# Fitting an antibody Fv to a charged helical surface of RNA-free ribonuclease P

A surface crowded with arginines and carboxylates poses a difficult chemical problem. Charged groups must shed water to meet a partner, and a side chain that attracts one neighbor may repel the next. The site considered here, on RNA-free ribonuclease P from Hyperthermus butylicus, mixed such charges with nonpolar residues along its helices.

Target sequence: MAEARLQRLLRVYVLDTSALTDTRLRSLLGSGSLDEAVRRFAELIASVRIAYGVEVYMPPTVYEEARRFLLSNGVTVQSFEALAAWITIKPPTRHEIRIPASIVRDYVEEVRARLARGLRVAEEHVRRAFEAGGLYAAETASREARREKLGAIIRGLRERYREATRHGMLDSVEDLDAVLLALEVRGVLVSNDEGVRRFAEALGVISIDPPKFISVLQGLLRHSKTGGVAREEAHSTS

Starting antibody Fv: VH: EVQLLESGGGLVQPGGSLRLSCAASGFTFSDYAMSWVRQAPGKGLEWVSAISGSGGYTYYADSVKGRFTISRDNSKNTLYLQMNSLRAEDTAVYYCARHYEGVDSYYFDYWGQGTLVTVSS VL: NFMLTQPHSVSESPGKTVTISCTRSSGDIASNYVQWYQQRPGSSPTTVIYEDNQRPSGVPDRFSGSIDSSSNSASLTISGLKTEDEADYYCQSYDYSDLVVFGGGTKLTVL

Modelled complex:
Amino acid sequence: MAEARLQRLLRVYVLDTSALTDTRLRSLLGSGSLDEAVRRFAELIASVRIAYGVEVYMPPTVYEEARRFLLSNGVTVQSFEALAAWITIKPPTRHEIRIPASIVRDYVEEVRARLARGLRVAEEHVRRAFEAGGLYAAETASREARREKLGAIIRGLRERYREATRHGMLDSVEDLDAVLLALEVRGVLVSNDEGVRRFAEALGVISIDPPKFISVLQGLLRHSKTGGVAREEAHSTS
Amino acid sequence: EVQLLESGGGLVQPGGSLRLSCAASGFTFSDYAMSWVRQAPGKGLEWVSAISGSGGYTYYADSVKGRFTISRDNSKNTLYLQMNSLRAEDTAVYYCARHYEGVDSYYFDYWGQGTLVTVSS
Amino acid sequence: NFMLTQPHSVSESPGKTVTISCTRSSGDIASNYVQWYQQRPGSSPTTVIYEDNQRPSGVPDRFSGSIDSSSNSASLTISGLKTEDEADYYCQSYDYSDLVVFGGGTKLTVL
């Protein structure tokens, strides 16, 4: 199984949604449209699957999110289905996955720190609402004007709270599913999301961004085209 | 498709009056707050006035308060600016702008093409 | 009342990166959202950044916005400059008394 672990570093990948929605896909695959890029991506994945047994996985929640995005942005059903045929859709077996207690402890500490920052943001916006209320407490300000002003403060609070508590952090169960699946199948996580990658790496999951993923697969095919590694002393591209 | 079309600009003498209109289409007009923003020739943007979606609340820049009146007719999808006691410094292109509904940040997501008001003797 | 101060003009070569600053004279820049508008000669303004750092649909990701609380300023950054980016750029914010303020504008020249 140590041999299989090394093979998985080269042969097993898990995609999060960012791997399919990255705006660089068109240029990396030499395509004029997103639909063409998806078809070329499907061909790339199929080719490395056939030549090297490279497996590409995706949780169901990530699959549905990616499907909605791609179909909404001009990708045909035929092109998407061609891609999906080469991706294994598998939920992580959450009840059987083990995470070191130290990692959970570190995550809890980070959550607590971010909640404290969020509370300071809330306190600042309460103060702003109180000051604004003082200016509008007179009978001259209408109820609609006061309501609209309060709405603006609440929206500002929501935005600043999100920045303080969620930016650069694993903050969705969909992203967690991608990390857990990568841990379970001992695959490389493909993501451009910093929080997702940081959490994965804390668990010992290797992660790469989507451009690097494309480069790795293209490099594998160059070796395949030359009839295997023994014939070609030229090096991989990257 | 959201469209905003200003009209009613022209040449007027100092002390005169003018009424601007902005015809709105492609969205539920009454759901959106609206503003007038002006730009003097060769100058920057200056906010003039705002009105709530219902028309119940109006706001004015200090430079126009007491002289300009913003209003709307939601049955006609039209925003108005009544300009009285016009001064040379009111010379500008006047834009109609829609406030973004999801945010009370005074983000103006759609702008008209503008109508020119010239105040001179 | 507050003012938003922008440089009068900036210039840079195609393919390079430019940053346009917007400094708030009183009150905290982070307390109220900052918008950025682009205006080409003879045209109406269009939004390139709203709510400090958000891009409307159709605006390329080479446009980005940021806030620096230490200098009490907002910034618009345009990377990979193109000749079509040549325009006037305005920052805009507000206060809790519903006063809306635009910056003086910055003329971007792409040489």

All structures and binding effects described here were predicted by computation, and none was measured in a laboratory. Numbering is sequential along each chain and follows no antibody scheme. Binder residues are marked heavy or light, and all others belong to the target.

Each step modified the incumbent, the best design up to that point. The first incumbent was the starting Fv, which could not be placed reliably on the target.

## Step 1: heavy Tyr57→Asn / light Tyr96→Gln / light Asp98→Met

Relative to the incumbent, these substitutions in CDR-H2 and CDR-L3 seemed to leave predicted complex formation equally poor. They removed two aromatic rings and a charge, but neither design had a trustworthy pose from which to read contacts. The starting Fv was retained.

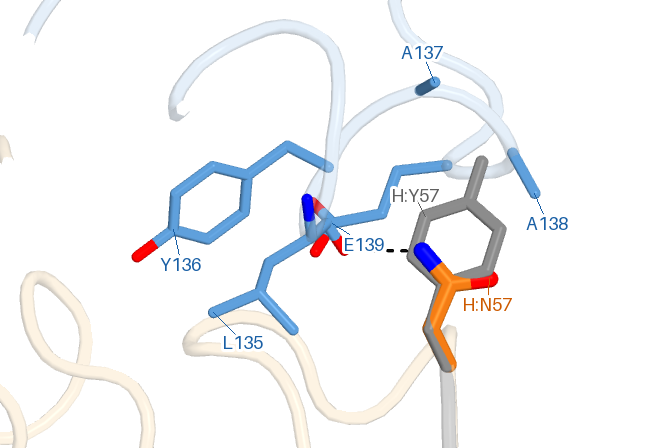
Heavy Tyr57→Asn is shown with target residues Leu135 to Glu139 in blue, the old side chain in gray and the new in orange, with the old binder laid onto the new pose. Only one of the repeated predictions is pictured each time, with dashes for its possible hydrogen bonds; the discussion ignores those that don't recur across predictions.

## Step 2: light Asp28→Ser / light Asn53→Asp / light Asp98→Asn

Computed against the incumbent, this set was flat for binding. Rearranging acidic and neutral polar groups across the three light-chain loops still produced no dependable placement, and the substitutions were dropped.

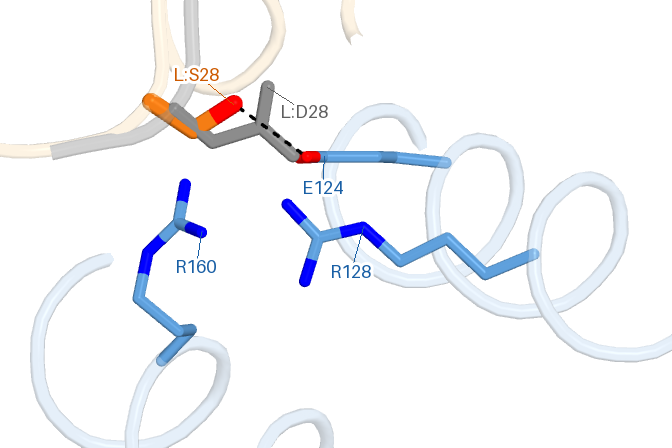
Light Asp28→Ser is shown with target Glu124, Arg128 and Arg160, the old binder overlaid on the new pose.

## Step 3: heavy Ser52→Lys / heavy Thr58→Lys / heavy Val103→Tyr

With these substitutions in place, the Fv was predicted to bind far better, and it became the incumbent. A defined pose emerged. In CDR-H2, heavy Lys52 lay against Asp106 and Glu110 and formed a salt bridge with the latter, while heavy Lys58 made a backbone hydrogen bond to Arg198. In CDR-H3, heavy Tyr103 only grazed Arg112 and Ala113.

A long, positive side chain plausibly suited two acids one helical turn apart, although the three substitutions were not tested separately.

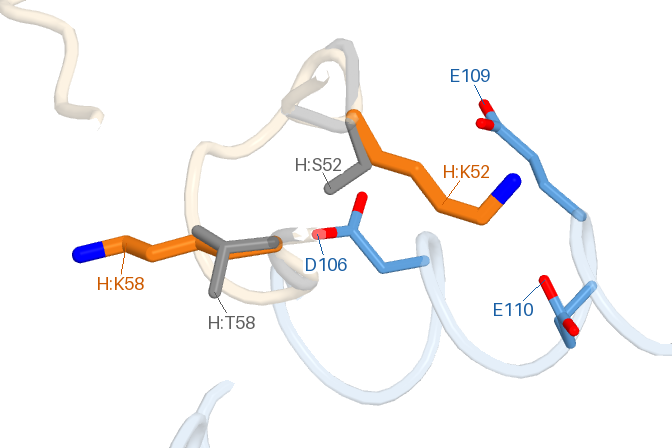
Heavy Ser52→Lys / heavy Thr58→Lys are shown with target Asp106, Glu109 and Glu110, the old binder overlaid on the new pose.

## Step 4: heavy Tyr106→Glu

Here a single CDR-H3 substitution was examined, and predicted binding was diminished by it. The tyrosine had brushed Arg117, whereas the glutamate formed a salt bridge with it.

Other salt bridges appeared too, but heavy Asp31 lost its bridge to Arg105, heavy Lys52 its packing against Glu110, and heavy Gly56 its backbone hydrogen bond to Asp106. Those losses may have outweighed the new charge pairs. The tyrosine was kept.

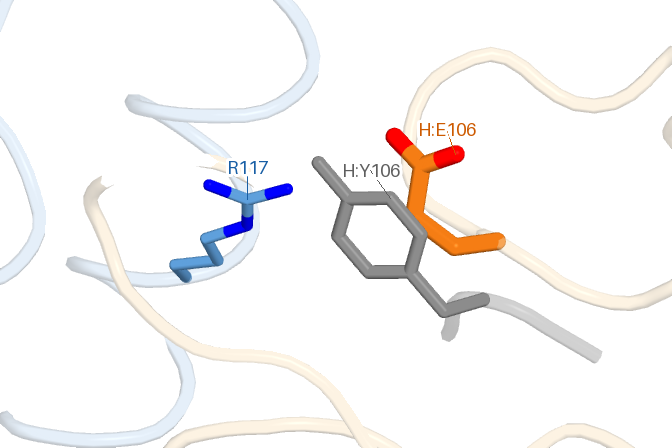
Heavy Tyr106→Glu is shown with target Arg117.

## Step 5: light Gly27→Lys / light Ser31→Asp

Relative to the incumbent, this CDR-L1 pair seemed to leave modelled complex formation about the same. Both original residues had made only glancing contact. Light Lys27 now paired with Glu163, while light Asp31 bridged to Arg160, rested against Val121 and made a backbone hydrogen bond to Arg120.

The cost of dehydrating these charges may have cancelled their attraction. The pair was not adopted.

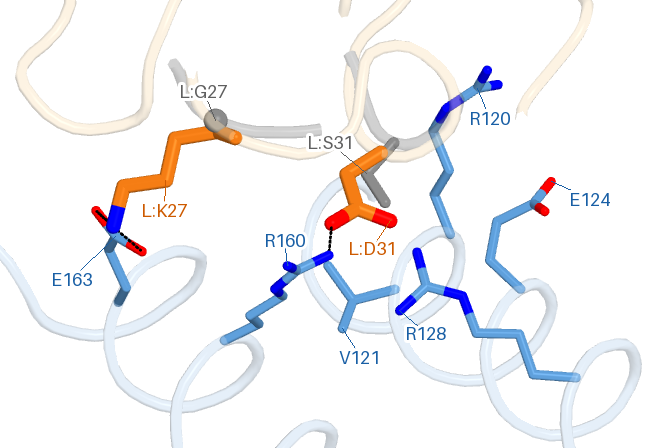
Light Gly27→Lys / light Ser31→Asp are shown with target Arg120, Val121, Arg160 and Glu163.

## Step 6: heavy Ser105→Asp

The computed outcome of this CDR-H3 substitution was essentially flat for binding. The serine had no lasting contact, and the aspartate gained a salt bridge with Arg120. However, light Asp52 and light Ala30 lost their bonds to that same arginine, suggesting an exchange of partners with little net benefit. The incumbent stood.

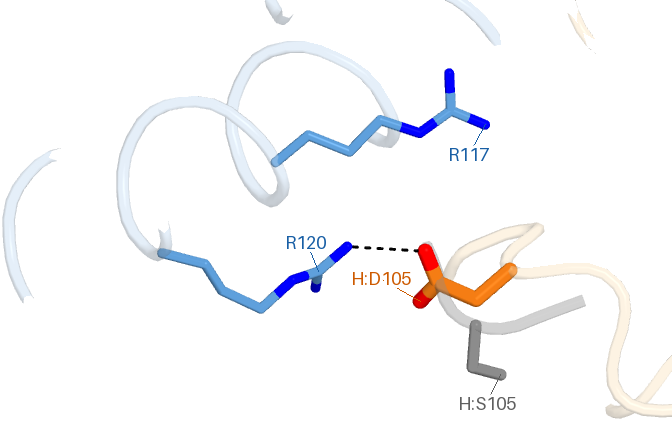
Heavy Ser105→Asp is shown with target Arg117 and Arg120.

## Step 7: heavy Tyr57→Phe / light Gly27→Lys

With this pair in place, the Fv was expected to bind better, and both substitutions were carried forward. Like the tyrosine, heavy Phe57 sat against Asp106, Tyr107, Arg198, Phe199 and Ala202. It gained Ile103 while giving up contact with Glu110 and a backbone hydrogen bond to Asp106. Light Lys27 again paired with Glu163.

A ring without a hydroxyl may have fitted this partly nonpolar patch better. The lysine's presence in the neutral step 5 pointed toward the phenylalanine, without isolating its effect.

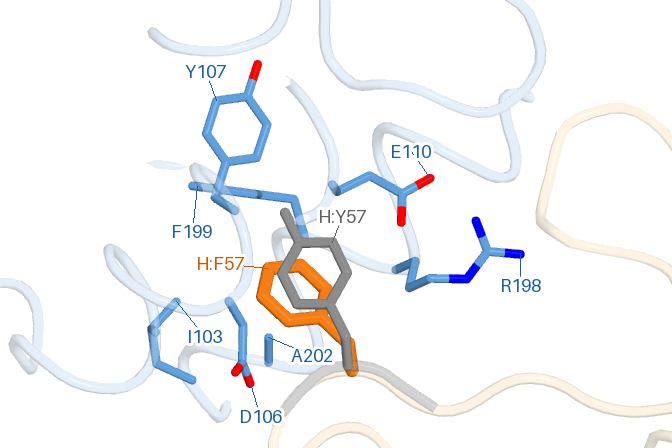
Heavy Tyr57→Phe is shown with target Ile103, Asp106, Tyr107, Arg198, Phe199 and Ala202.

## Step 8: heavy Phe57→Ser / heavy Lys58→Trp / light Asp28→Tyr

When these three substitutions were examined, predicted binding was greatly diminished, and no reliable pose remained. The incumbent had offered the broad packing of heavy Phe57, the backbone bond from heavy Lys58 to Arg198, and a salt bridge from light Asp28 to Arg128.

Loss of the phenyl ring was a plausible cause, but either new bulky residue could have contributed. The set was discarded.

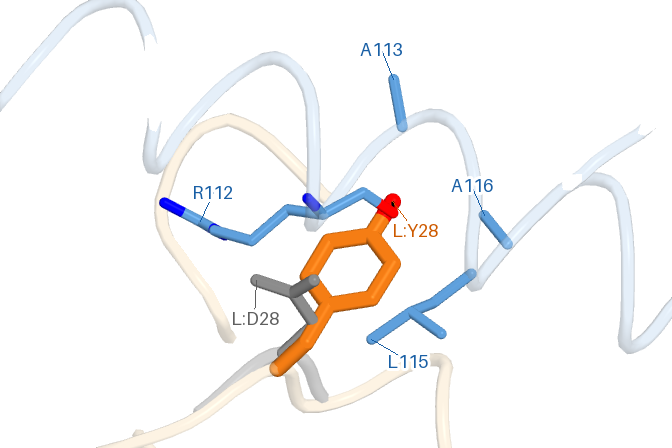
Light Asp28→Tyr is shown with target Arg112, Ala113, Leu115 and Ala116, the old binder overlaid on the new pose.

## Step 9: heavy Tyr100→Ser / heavy Tyr103→Val / light Ser31→Asp

Compared with the incumbent, this set appeared to leave predicted complex formation largely unaffected. Heavy position 100 made no persistent contact with either side chain. Heavy Val103 leaned on Arg112, where the tyrosine had skimmed Glu109 and Ala113, and light Asp31 engaged Arg120 and Val121 more closely than the serine had.

Salt bridges from light Lys27 to Glu163 and light Asp98 to Arg114 disappeared, perhaps offsetting the gains. The incumbent remained.

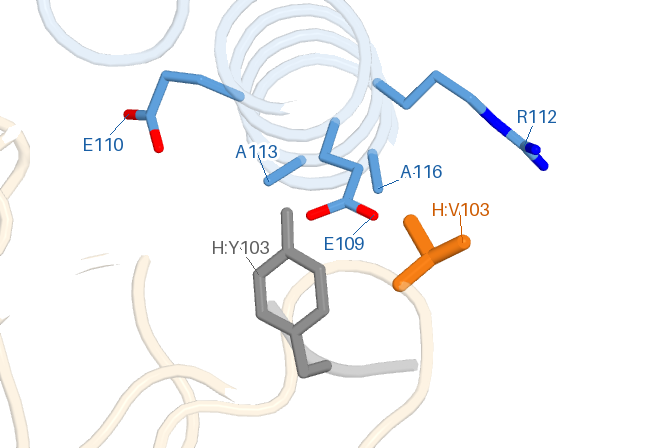
Heavy Tyr103→Val is shown with target Glu109, Arg112 and Ala113.

## Step 10: heavy Tyr100→Ser / heavy Asp104→Pro / light Ser31→Asp

Computed against the incumbent, this combination was slightly positive for binding, and all three substitutions were kept. Heavy Pro104 covered both Ala113 and Ala116, where the aspartate had reached only Ala113. Light Asp31 replaced the serine's faint contacts with packing against Val121 and a salt bridge to Arg160. Heavy Ser100 stayed unengaged.

Proline's nonpolar ring may have suited the two alanine methyl groups. This variant also differed from that of step 9 at heavy position 103, however, so the credit remained uncertain.

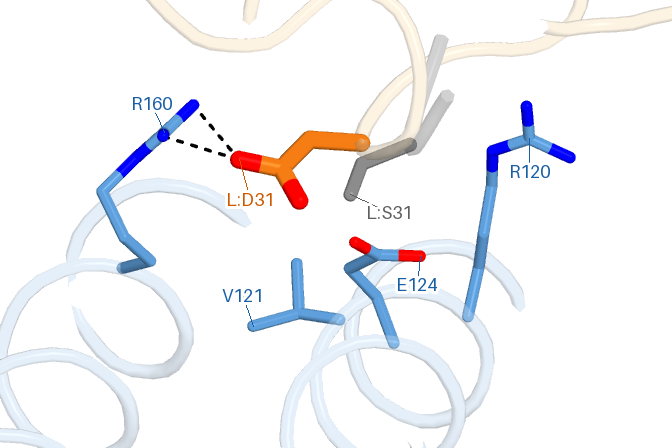
Light Ser31→Asp is shown with target Arg120, Val121, Glu124 and Arg160.

## Step 11: heavy Tyr103→Val / heavy Pro104→Arg / heavy Ser105→Asp

With these CDR-H3 substitutions in place, the Fv was modelled to bind about as well as before. Heavy Val103 lost the tyrosine's contacts with Arg112 and Ala113, and heavy Asp105 scarcely reached Arg117. Heavy Arg104 formed a salt bridge with Glu109 but also approached Arg112, so attraction may have been balanced by repulsion and lost packing. Nothing was carried forward.

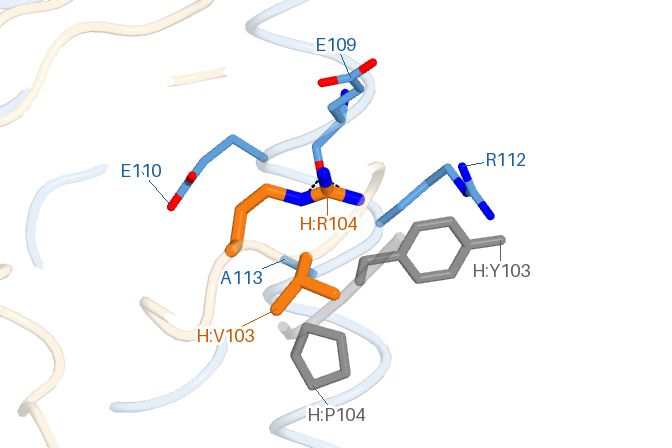
Heavy Tyr103→Val / heavy Pro104→Arg are shown with target Glu109, Glu110, Arg112 and Ala113, the old binder overlaid on the new pose.

## Step 12: heavy Lys52→Asn / light Asp98→Gln

Here two charges were replaced with amides, and predicted binding fell sharply. Heavy Asn52 lost the lysine's salt bridge with Glu110 and only brushed Asp106. Light Asp98 had bridged to Arg114 and Arg117 despite lying near Glu110, whereas the glutamine held no stable contact. The pose also shifted.

One or both charges probably helped to position the Fv on this helix, and both were retained.

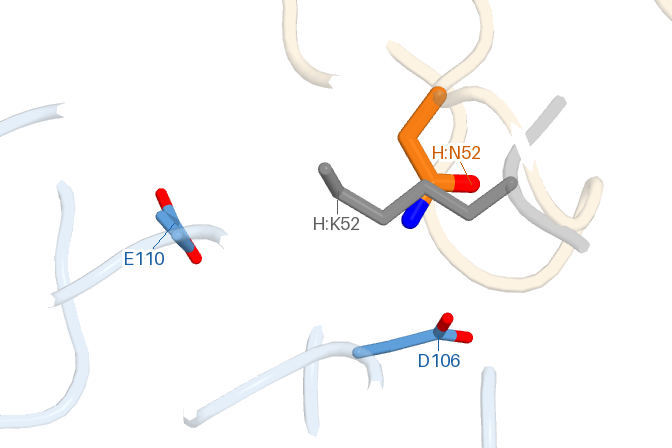
Heavy Lys52→Asn is shown with target Asp106 and Glu110.

## Step 13: heavy Tyr103→Trp / light Asp28→Gln / light Tyr96→Trp

Relative to the incumbent, these substitutions seemed neither to favor nor to disfavor predicted complex formation. Packing at heavy position 103 moved from Arg112 and Ala113 to Ala116. Light Gln28 hydrogen-bonded to Arg128, replacing salt bridges with Arg128 and Arg160. Light Trp96 exchanged the tyrosine's bonds to Arg114 and Arg160 for one to the Glu163 backbone, and it rested against His167.

The new contacts apparently compensated for the old, and the incumbent stayed.

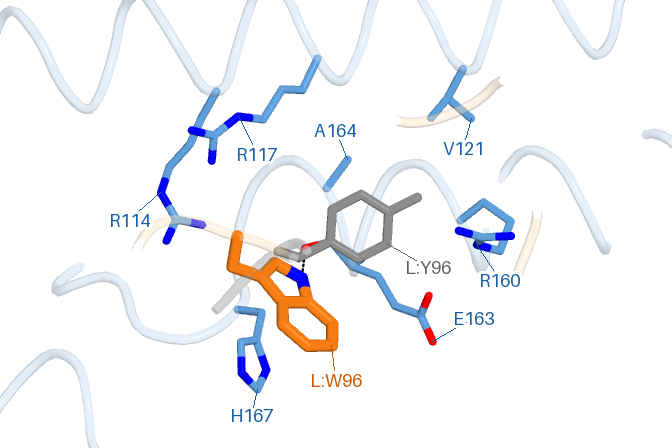
Light Tyr96→Trp is shown with target Arg114, Arg160, Glu163, Ala164 and His167.

## Step 14: heavy Tyr103→Val / heavy Ser105→Asp

The computed effect of this pair on binding was roughly flat. The valine gave up the tyrosine's packing, while the aspartate, replacing an unengaged serine, paired with Arg117. Elsewhere, light Tyr94 lost its packing against Arg117 and heavy Lys65 its salt bridge with Glu194. This looked like another even trade, and it was not adopted.

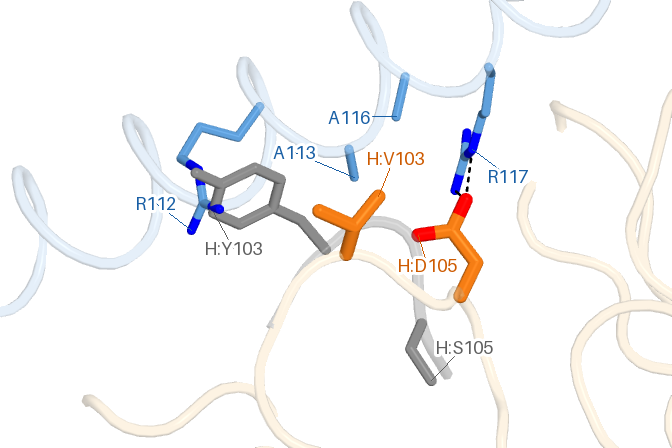
Heavy Tyr103→Val / heavy Ser105→Asp are shown with target Arg112, Ala113, Ala116 and Arg117.

## The final design

The best design came from step 10. It carried heavy Ser52→Lys / Tyr57→Phe / Thr58→Lys / Tyr100→Ser / Val103→Tyr / Asp104→Pro and light Gly27→Lys / Ser31→Asp. It was predicted to bind far better than the starting Fv, through a confidently modelled interface.

Final sequence: VH: EVQLLESGGGLVQPGGSLRLSCAASGFTFSDYAMSWVRQAPGKGLEWVSAIKGSGGFKYYADSVKGRFTISRDNSKNTLYLQMNSLRAEDTAVYYCARHSEGYPSYYFDYWGQGTLVTVSS VL: NFMLTQPHSVSESPGKTVTISCTRSSKDIADNYVQWYQQRPGSSPTTVIYEDNQRPSGVPDRFSGSIDSSSNSASLTISGLKTEDEADYYCQSYDYSDLVVFGGGTKLTVL

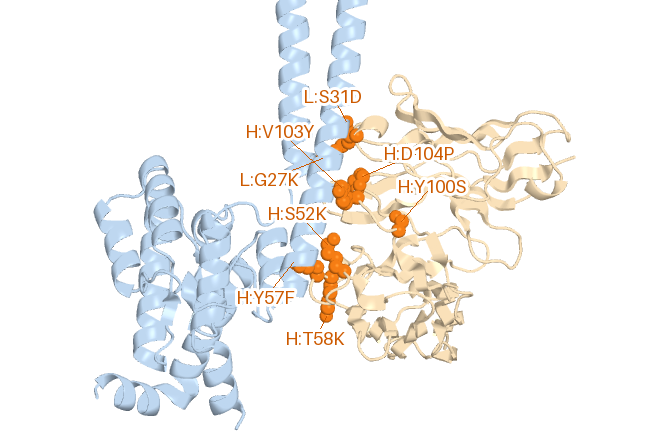
The whole final complex is shown with the target in pale blue, the binder in pale orange and the side chains that differ from the start as orange spheres.

## What this target wanted from a binder

The predictions favored charges matched to their local surroundings. In CDR-H2, that meant a lysine at heavy position 52 facing Asp106 and Glu110, beside a nonpolar aromatic ring at heavy position 57 against Ile103, Phe199 and Ala202. In the light chain, aspartates at positions 28, 31, 52 and 98 met the target's Arg114, Arg117, Arg120, Arg128 and Arg160, while light Lys27 paired with Glu163. Most of these roles were inferred from contacts and grouped substitutions.

Heavy positions 103 to 105 tolerated varied side chains, with at most a slight preference for proline at heavy position 104. The predictions argued against glutamate at heavy position 106, against neutralizing heavy Lys52 and light Asp98 together, and against removing the heavy Phe57 ring while adding bulk at heavy position 58 and light position 28. Extra salt bridges often brought no predicted gain, so each had to be weighed against the contacts it displaced.